# Mutating a minibinder against a CBS domain-containing protein

The target is a CBS domain-containing protein from Candidatus Naiadarchaeales.

Target sequence: MDIKSKIPVQDAMTSRVITASPDATLEDIAKLMLKHDIGGVVIEKKGEPLGIVTEKDFTNVISKGKNPLAVKAGDAMSSPLITIDPEQSILDAARLMTKKKVRKLPVKSKGKLIGIITAEDIVRVAPKEIELLLELASIKAQDVMESAGVPEEFAEKGSEGECEICGNYSDYLYHLEDGTYVCGECRETEEGKEEEEEL

Starting binder: QLEEFSKLSKDQQKKVLKKAIKQLKKQVDDEDIQDFLDFFAEVIDEDYDLELIVYLLIKFFPKFGPEQKEVFEEFIEEAANQ

In silico complex, binder last:
């Protein structure tokens, strides 16, 4: 239950939001989408966001036998607008997208449109948050796995024992990529042999 | 074991990714991570860019079980070789 790292919407969103008038046609909207390489245009009037037109809305219009060149954005838009606050987490955004069956959320602060977050933004950023959460759980699971003899993959380990190359005792053995345990001197010799190839 | 991921059809790739997500959910007890994984599974069904989804699952690779690691390792090897 102890979630420490939450990426806020404002850190994943696009701050530049492309908008259009409700009187714009879907042809105008399509031109904006192509010009700006975006999948959604917020419809606003006098700074008030009213709705959003997405690529799905074009499919909906065409599926009803309507000419998108003649349909106005105000008639085709998804409304009322479903928004999210910039301080909420990307998880909150993902949950809202799932619940409301939307993939783009305009971001409002104090009634003003300040950005837009998309499912693609979450997909891009969420793995980092999940990785942090898994690392926190792994710290606790590492204690259990060490009792079962399974070491943490990369952090380990100083091992005592005999170097597998020279046979001398070392109180700290290094694990080479070929799986051998070697002392510091033999490790330097092995790295010197690959000096020409470069890190 | 599944065959090399990149040779699968898109429908088969979606099924593999959804199966991997279900297995990862079984290994993870955190409700927030499970909700992210459910979101990813839903995005796959909506035909989003599968290359991006595969990239996300590669980021989770250290957390997958042995079966899933083999599948995605073959995919990574093909991308590097061919």
């Amino acid at each position: 239950m102890d979630i420490k790292s939450k990426i806020p919407v404002q850190d994943a969103m696009t701050s530049r939001v492309i908008t259009a008038s409700p009187d714009a046609t879907l042809e105008d909207i399509a031109k904006l989408m192509l010009k700006h390489d975006i999948g959604g245009v917020v419809i606003e009037k006098k700074g008030e966001p009213l709705g959003i037109v997405t690529e799905k809305d074009f499919t909906n219009v065409i599926s009803k036998g309507k000419n998108p060149l003649a349909v106005k954005a105000g008639d085709a838009m998804s409304s009322p607008l479903i928004t999210i606050d910039p301080e909420q987490s990307i998880l909150d955004a993902a949950r809202l997208m799932t619940k409301k069956k939307v993939r783009k959320l305009p971001v409002k602060s104090k009634g003003k449109l300040i950005g837009i977050i998309t499912a693609e933004d979450i997909v891009r950023v969420a793995p980092k948050e999940i990785e942090l959460l898994l690392e926190l759980a792994s710290i606790k699971a590492q204690d259990v796995m060490e009792s079962a003899g399974v070491p943490e993959e990369f952090a380990e380990k100083g091992s005592e024992g005999e170097c597998e190359i020279c046979g001398n005792y070392s109180d700290y053995l290094y694990h080479l990529e070929d799986g051998t345990y070697v002392c510091g001197e033999c490790r330097e010799t092995e790295e010197g042999k690959e000096e020409e190839e470069e890190l | 074991q599944l065959e090399e991921f990149s040779k699968l059809s898109k429908d088969q790739q979606k099924k593999v990714l959804k199966k991997a997500i279900k297995q990862l959910k079984k290994q993870v007890d955190d409700e927030d991570i499970q909700d992210f994984l459910d979101f990813f599974a839903e995005v796959i069904d909506e035909d989003y860019d599968l290359e991006l989804i595969v990239y996300l699952l590669i980021k989770f690779f250290p957390k997958f079980g042995p079966e899933q690691k083999e599948v995605f390792e073959e995919f990574i090897e093909e991308a590097a070789n061919q």

Every structure and effect described here is computational, so a prediction, not an assay, decides each outcome.

## L52M

The predicted effect of L52M on binding is neutral. Binder Leu52, in helix 4, rests against target Val123, and methionine keeps that contact although the pose shifts. Either hydrophobic side chain seems to serve, and the starting design remains the baseline.

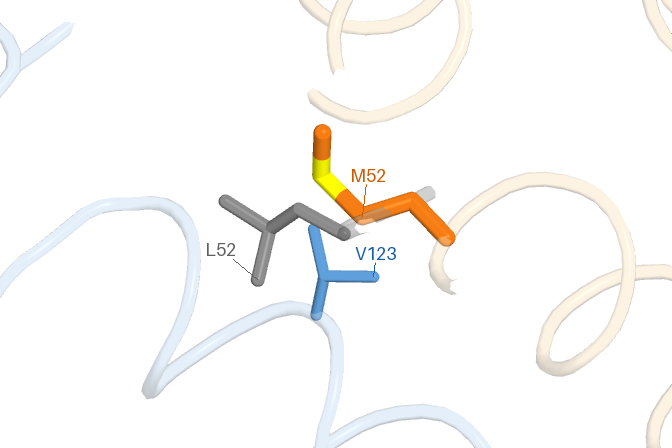
L52M beside target Val123, with the old side chain gray, the new one orange and target residues blue. Only one of the repeated predictions is pictured each time, with dashes for its possible hydrogen bonds; the text counts only contacts that most of the models share.

## V43A

With V43A, the binder likely ranks far below the baseline. Binder Val43, in helix 3, only grazes target Arg103 and Val123, yet the alanine variant cannot be placed reliably on the target. Such light contacts hardly explain the loss, though the valine's bulk may support the surrounding side chains.

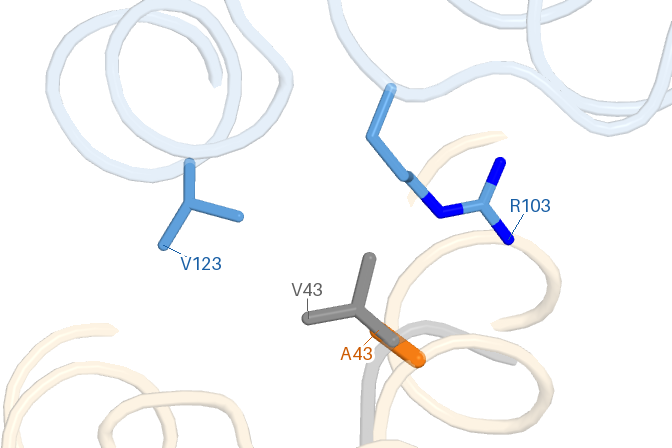
V43A with target Arg103 and Val123.

## D32N

In the presence of D32N, predicted binding appears greatly diminished. Binder Asp32, in helix 3, lies against target Leu91 and forms a salt bridge with Arg95. Asparagine has nearly the same shape but no charge, and it yields no trustworthy complex, which suggests that the carboxylate matters.

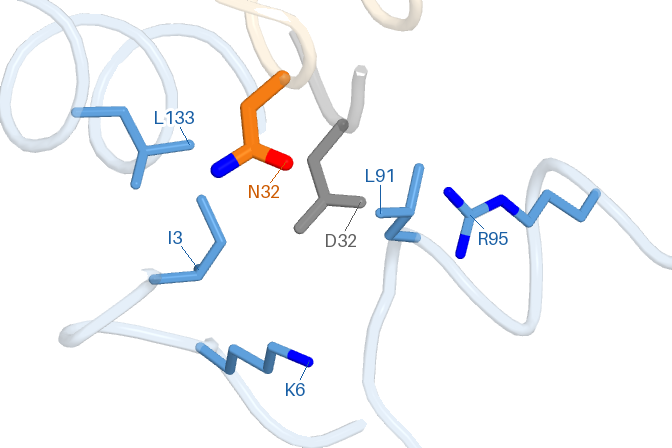
D32N with target Lys6, Leu91 and Arg95 among its neighbors.

## F39L

The F39L variant's predicted affinity falls sharply. Binder Phe39, also in helix 3, sits among target Ala94, Met97, Ala119 and Ile122. With leucine, the binding mode becomes uncertain. Hydrophobicity alone is apparently insufficient, and this patch may need the breadth of an aromatic ring.

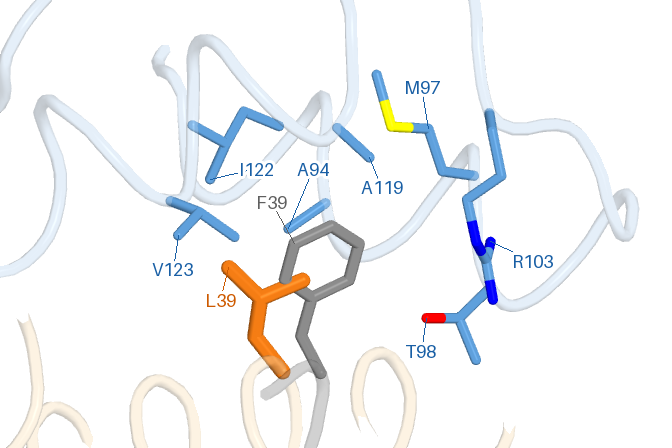
F39L with target residues including Ala94, Met97, Ala119 and Ile122.

## D32E and F36K

The computed effect of D32E with F36K is strongly negative, and no dependable pose emerges. In the baseline, binder Phe36 of helix 3 nestles among target Ile90, Leu91, Ala126, Glu129 and Ile130. Lysine would bring a charge into that mostly nonpolar site, while glutamate at binder position 32 lengthens the partner of target Arg95. Either could be responsible.

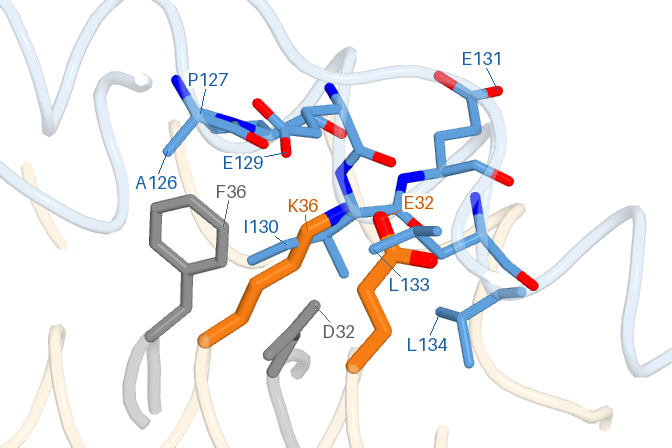
F36K, from the D32E/F36K variant, near target Ala126, Glu129 and Ile130.

## F75M

With F75M, the binder likely ranks above the baseline. Binder position 75, in helix 5, has no persistent contact with the target as either residue. The pose shifts, so that binder Phe60 reaches target Glu131 and binder Lys63 leaves target Leu134. These changes do not explain the gain, which is presumably indirect. This variant becomes the baseline.

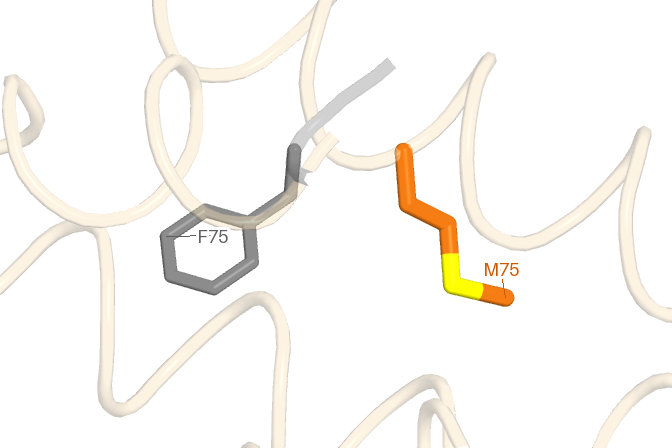
F75M, with no target residue near enough to draw.

## F36V and E42Q

In the presence of F36V and E42Q, modelled binding appears diminished. The pose moves, and binder Val36 retains only target Ile130 from the phenylalanine's broad site. Further along helix 3, binder Glu42 had a hydrogen bond to target Thr98 and a salt bridge to Arg103. Glutamine still touches Thr98 but trades those polar interactions for a hydrogen bond to the backbone of target Met97. Both the smaller side chain and the missing charge are plausible costs.

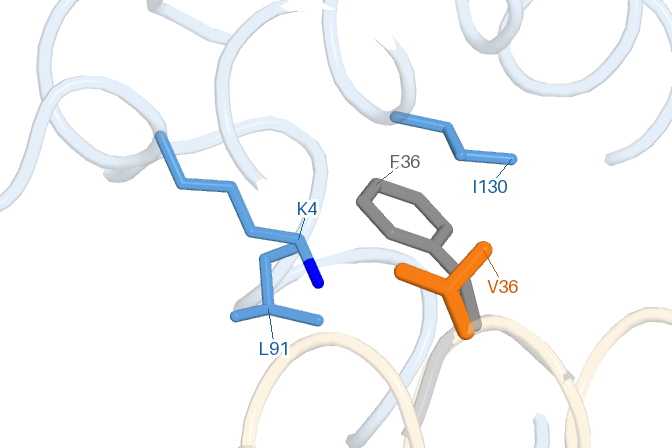
F36V, from the F36V/E42Q variant, with target Lys4, Leu91 and Ile130.

## V43L and D49Y

The V43L/D49Y variant's predicted affinity increases greatly. Binder Leu43 keeps valine's contact with target Arg103 and extends to Ala119. In helix 4, binder Asp49 had no lasting partner on the target, whereas tyrosine lies against Arg103, Ala119 and Glu120. Nearby, binder Tyr48 gains a hydrogen bond to target Glu120.

The larger side chains probably fill unused space, and removing an aspartate near target Glu120 may ease repulsion. The credit cannot be divided between the mutations, and both join F75M in the baseline.

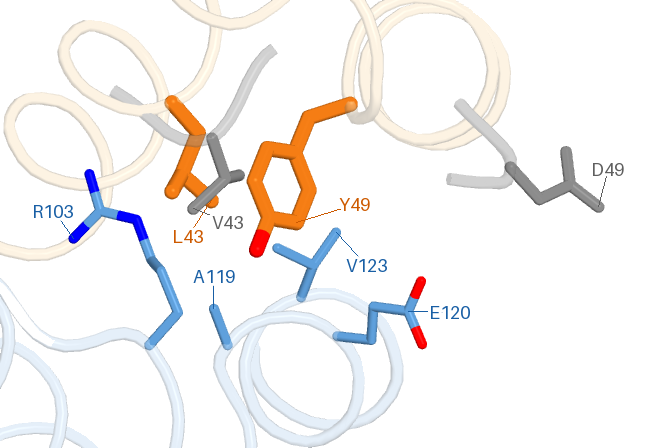
V43L and D49Y with target Arg103, Ala119, Glu120 and Val123.

## E42H and L56A

The predicted effect of E42H with L56A is negative. Binder His42 merely brushes target Thr98, giving up glutamate's hydrogen bond there and its salt bridge to Arg103. In helix 4, binder Leu56 spanned target Val123 and Pro127, but alanine reaches only the proline. Binder Tyr48 also switches its hydrogen bond from target Glu120 to Arg103. Polar and nonpolar losses may both contribute.

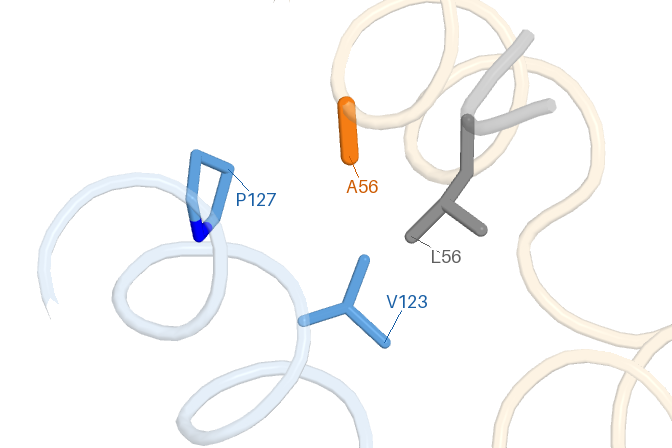
L56A, from the E42H/L56A variant, with target Val123 and Pro127.

## F36T and F40M

With F36T and F40M, the binder likely ranks far below the baseline. Binder Phe40 sits one helical turn from Phe36 and covers target Val123, Ala126 and Ile130. In the shifted pose, binder Thr36 only skims target Leu91 and Glu129, while binder Met40 makes glancing contact with target Ala126 and Ile130. Removing both rings probably hollows out the interface's hydrophobic center.

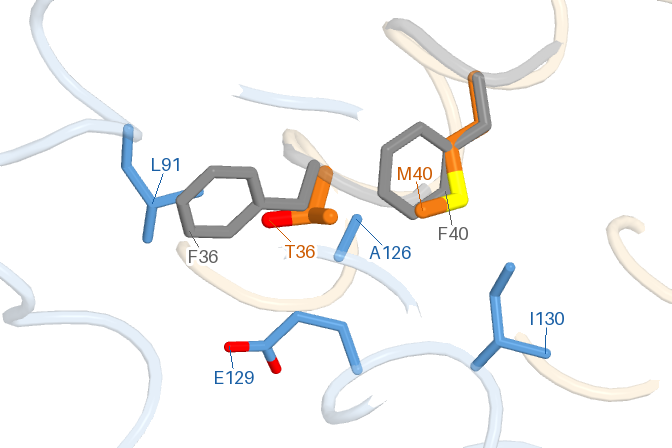
F36T and F40M with target Leu91, Ala126, Glu129 and Ile130.

## F36Y and E42M

In the presence of F36Y and E42M, predicted binding appears weaker. The pose shifts, and binder Tyr36 keeps most of phenylalanine's neighbors, losing target Ile90 but adding a hydrogen bond to Glu129. Binder Met42 leans on target Met97 and Thr98, without the former hydrogen bond or the salt bridge to Arg103. The new bond evidently does not offset the losses, though neither mutation can be blamed alone.

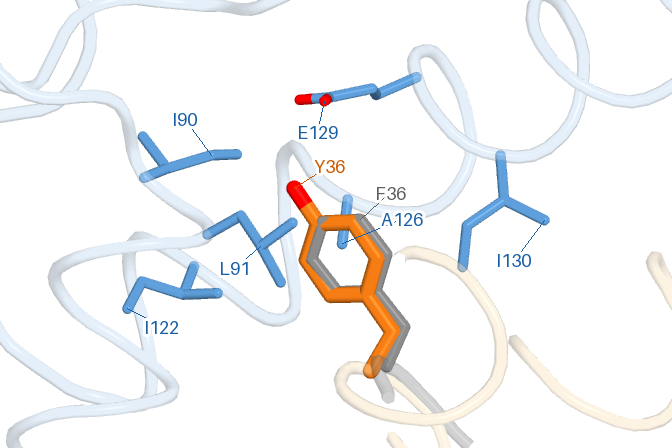
F36Y, from the F36Y/E42M variant, with target residues including Ile90, Leu91, Glu129 and Ile130.

## E46Q and F64Y

The E46Q/F64Y variant's computed affinity drops steeply. Binder Glu46, in the loop between helices 3 and 4, forms a salt bridge with target Arg103, which glutamine reduces to a hydrogen bond. In helix 4, binder Phe64 touches target Ile130 and Leu134, but tyrosine keeps only Leu134. Binder Glu42 also lets go of target Thr98. Weaker charge pairing and a hydroxyl beside a nonpolar patch could each be costly.

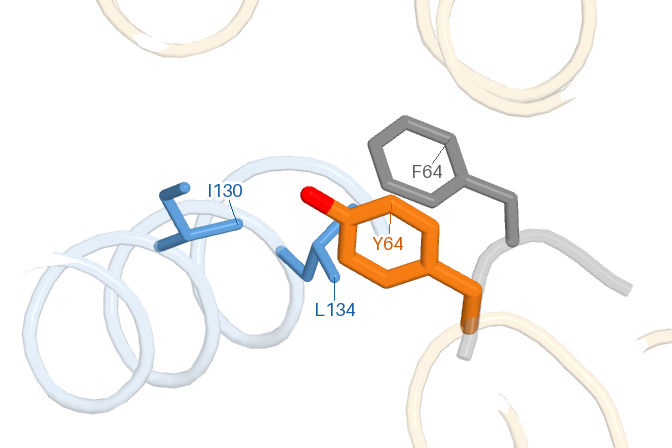
F64Y, from the E46Q/F64Y variant, with target Ile130 and Leu134.

## Q27H

The modelled effect of Q27H on binding is negative. Neither residue at binder position 27, in helix 2, engages the target consistently. The pose nevertheless moves, with binder Ile33 losing target Ile130 and Leu134, and binder Phe60 also losing Ile130. That looser packing may account for the decline, but the contacts do not show how histidine causes it.

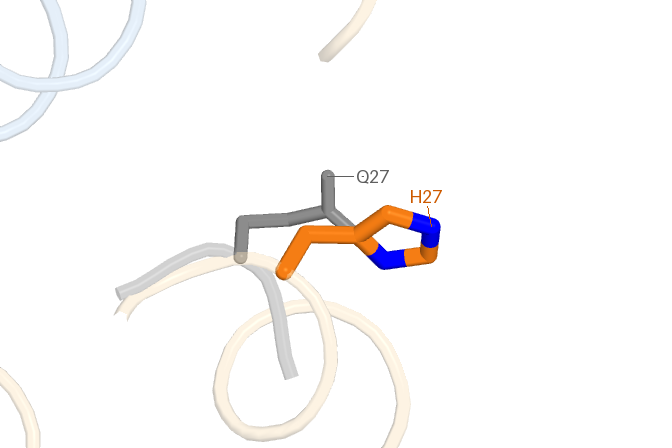
Q27H, with no target residue within drawing range.

## E46I and L52P

With E46I and L52P, the binder likely ranks below the baseline. Binder Ile46 still touches target Arg103 but cannot form the salt bridge. Binder Pro52 keeps leucine's contact with target Val123 and loses the one with Glu120. Proline lacks a backbone amide hydrogen and may strain helix 4, consistent with neighboring Ile53 slipping off target Val123. The lost charge is an equally plausible cause.

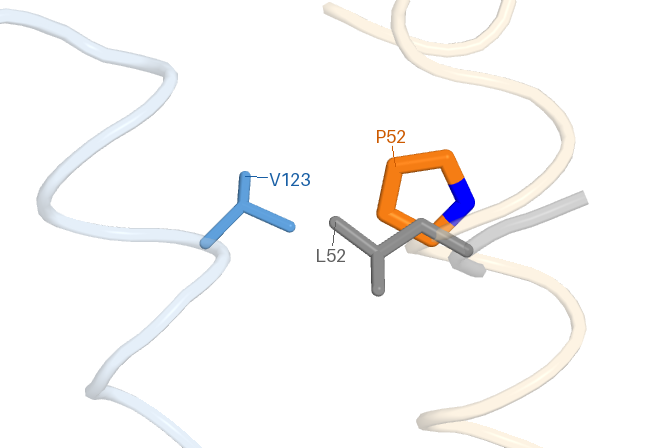
L52P, from the E46I/L52P variant, beside target Val123.

## F39Y and F60I

In the presence of F39Y and F60I, predicted binding appears enhanced. Binder Tyr39 preserves the ring against target Ala94, Met97 and Ile122, though it no longer reaches Ala119. In helix 4, binder Ile60 keeps phenylalanine's contact with target Pro127 and gives up Ile130. Contacts are lost rather than gained, so they leave the improvement unexplained. Both mutations are carried forward.

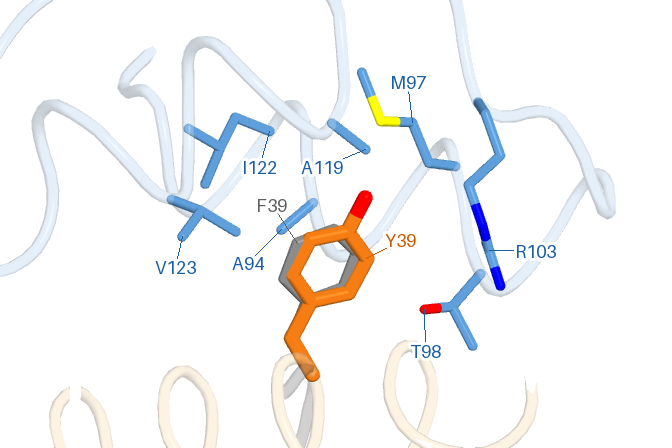
F39Y, from the F39Y/F60I variant, with target residues including Ala94, Met97, Ala119 and Ile122.

## The resulting design

The best design combines F39Y, V43L, D49Y, F60I and F75M. It has a confidently modelled interface and is predicted to bind far better than the starting binder.

Final binder: QLEEFSKLSKDQQKKVLKKAIKQLKKQVDDEDIQDFLDYFAELIDEDYYLELIVYLLIKIFPKFGPEQKEVFEEMIEEAANQ

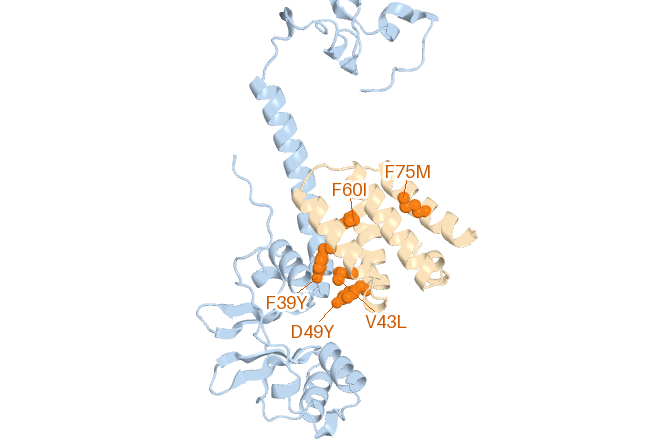
The final complex, with the target pale blue, the binder pale orange and side chains that differ from the start as orange spheres.

## What the target wants

The predictions favor large nonpolar side chains along binder helix 3. Phe36 and Phe40 cover the surface around target Leu91, Ala126 and Ile130, and position 39 prefers an aromatic ring against target Ala94, Met97 and Ile122. The largest predicted gain comes from binder Leu43 and Tyr49 together, beside target Arg103 and Ala119. Helix 4 extends the hydrophobic face, with leucine or methionine at 52, Leu56 over target Val123 and Pro127, and Phe64 against target Ile130 and Leu134.

The models also favor acidic partners for the target's arginines: binder Asp32 for Arg95, and binder Glu42 and Glu46 for Arg103. Every variant that replaces one of these acids fares worse, although only D32N isolates the effect.

The clearest single mutations to avoid are asparagine at binder position 32, leucine at 39 and alanine at 43. Replacing Phe36 or putting proline at 52 also looks unfavorable, on the evidence of paired mutations only. Positions away from the interface deserve attention too, since the predictions favor methionine at 75 and disfavor histidine at 27.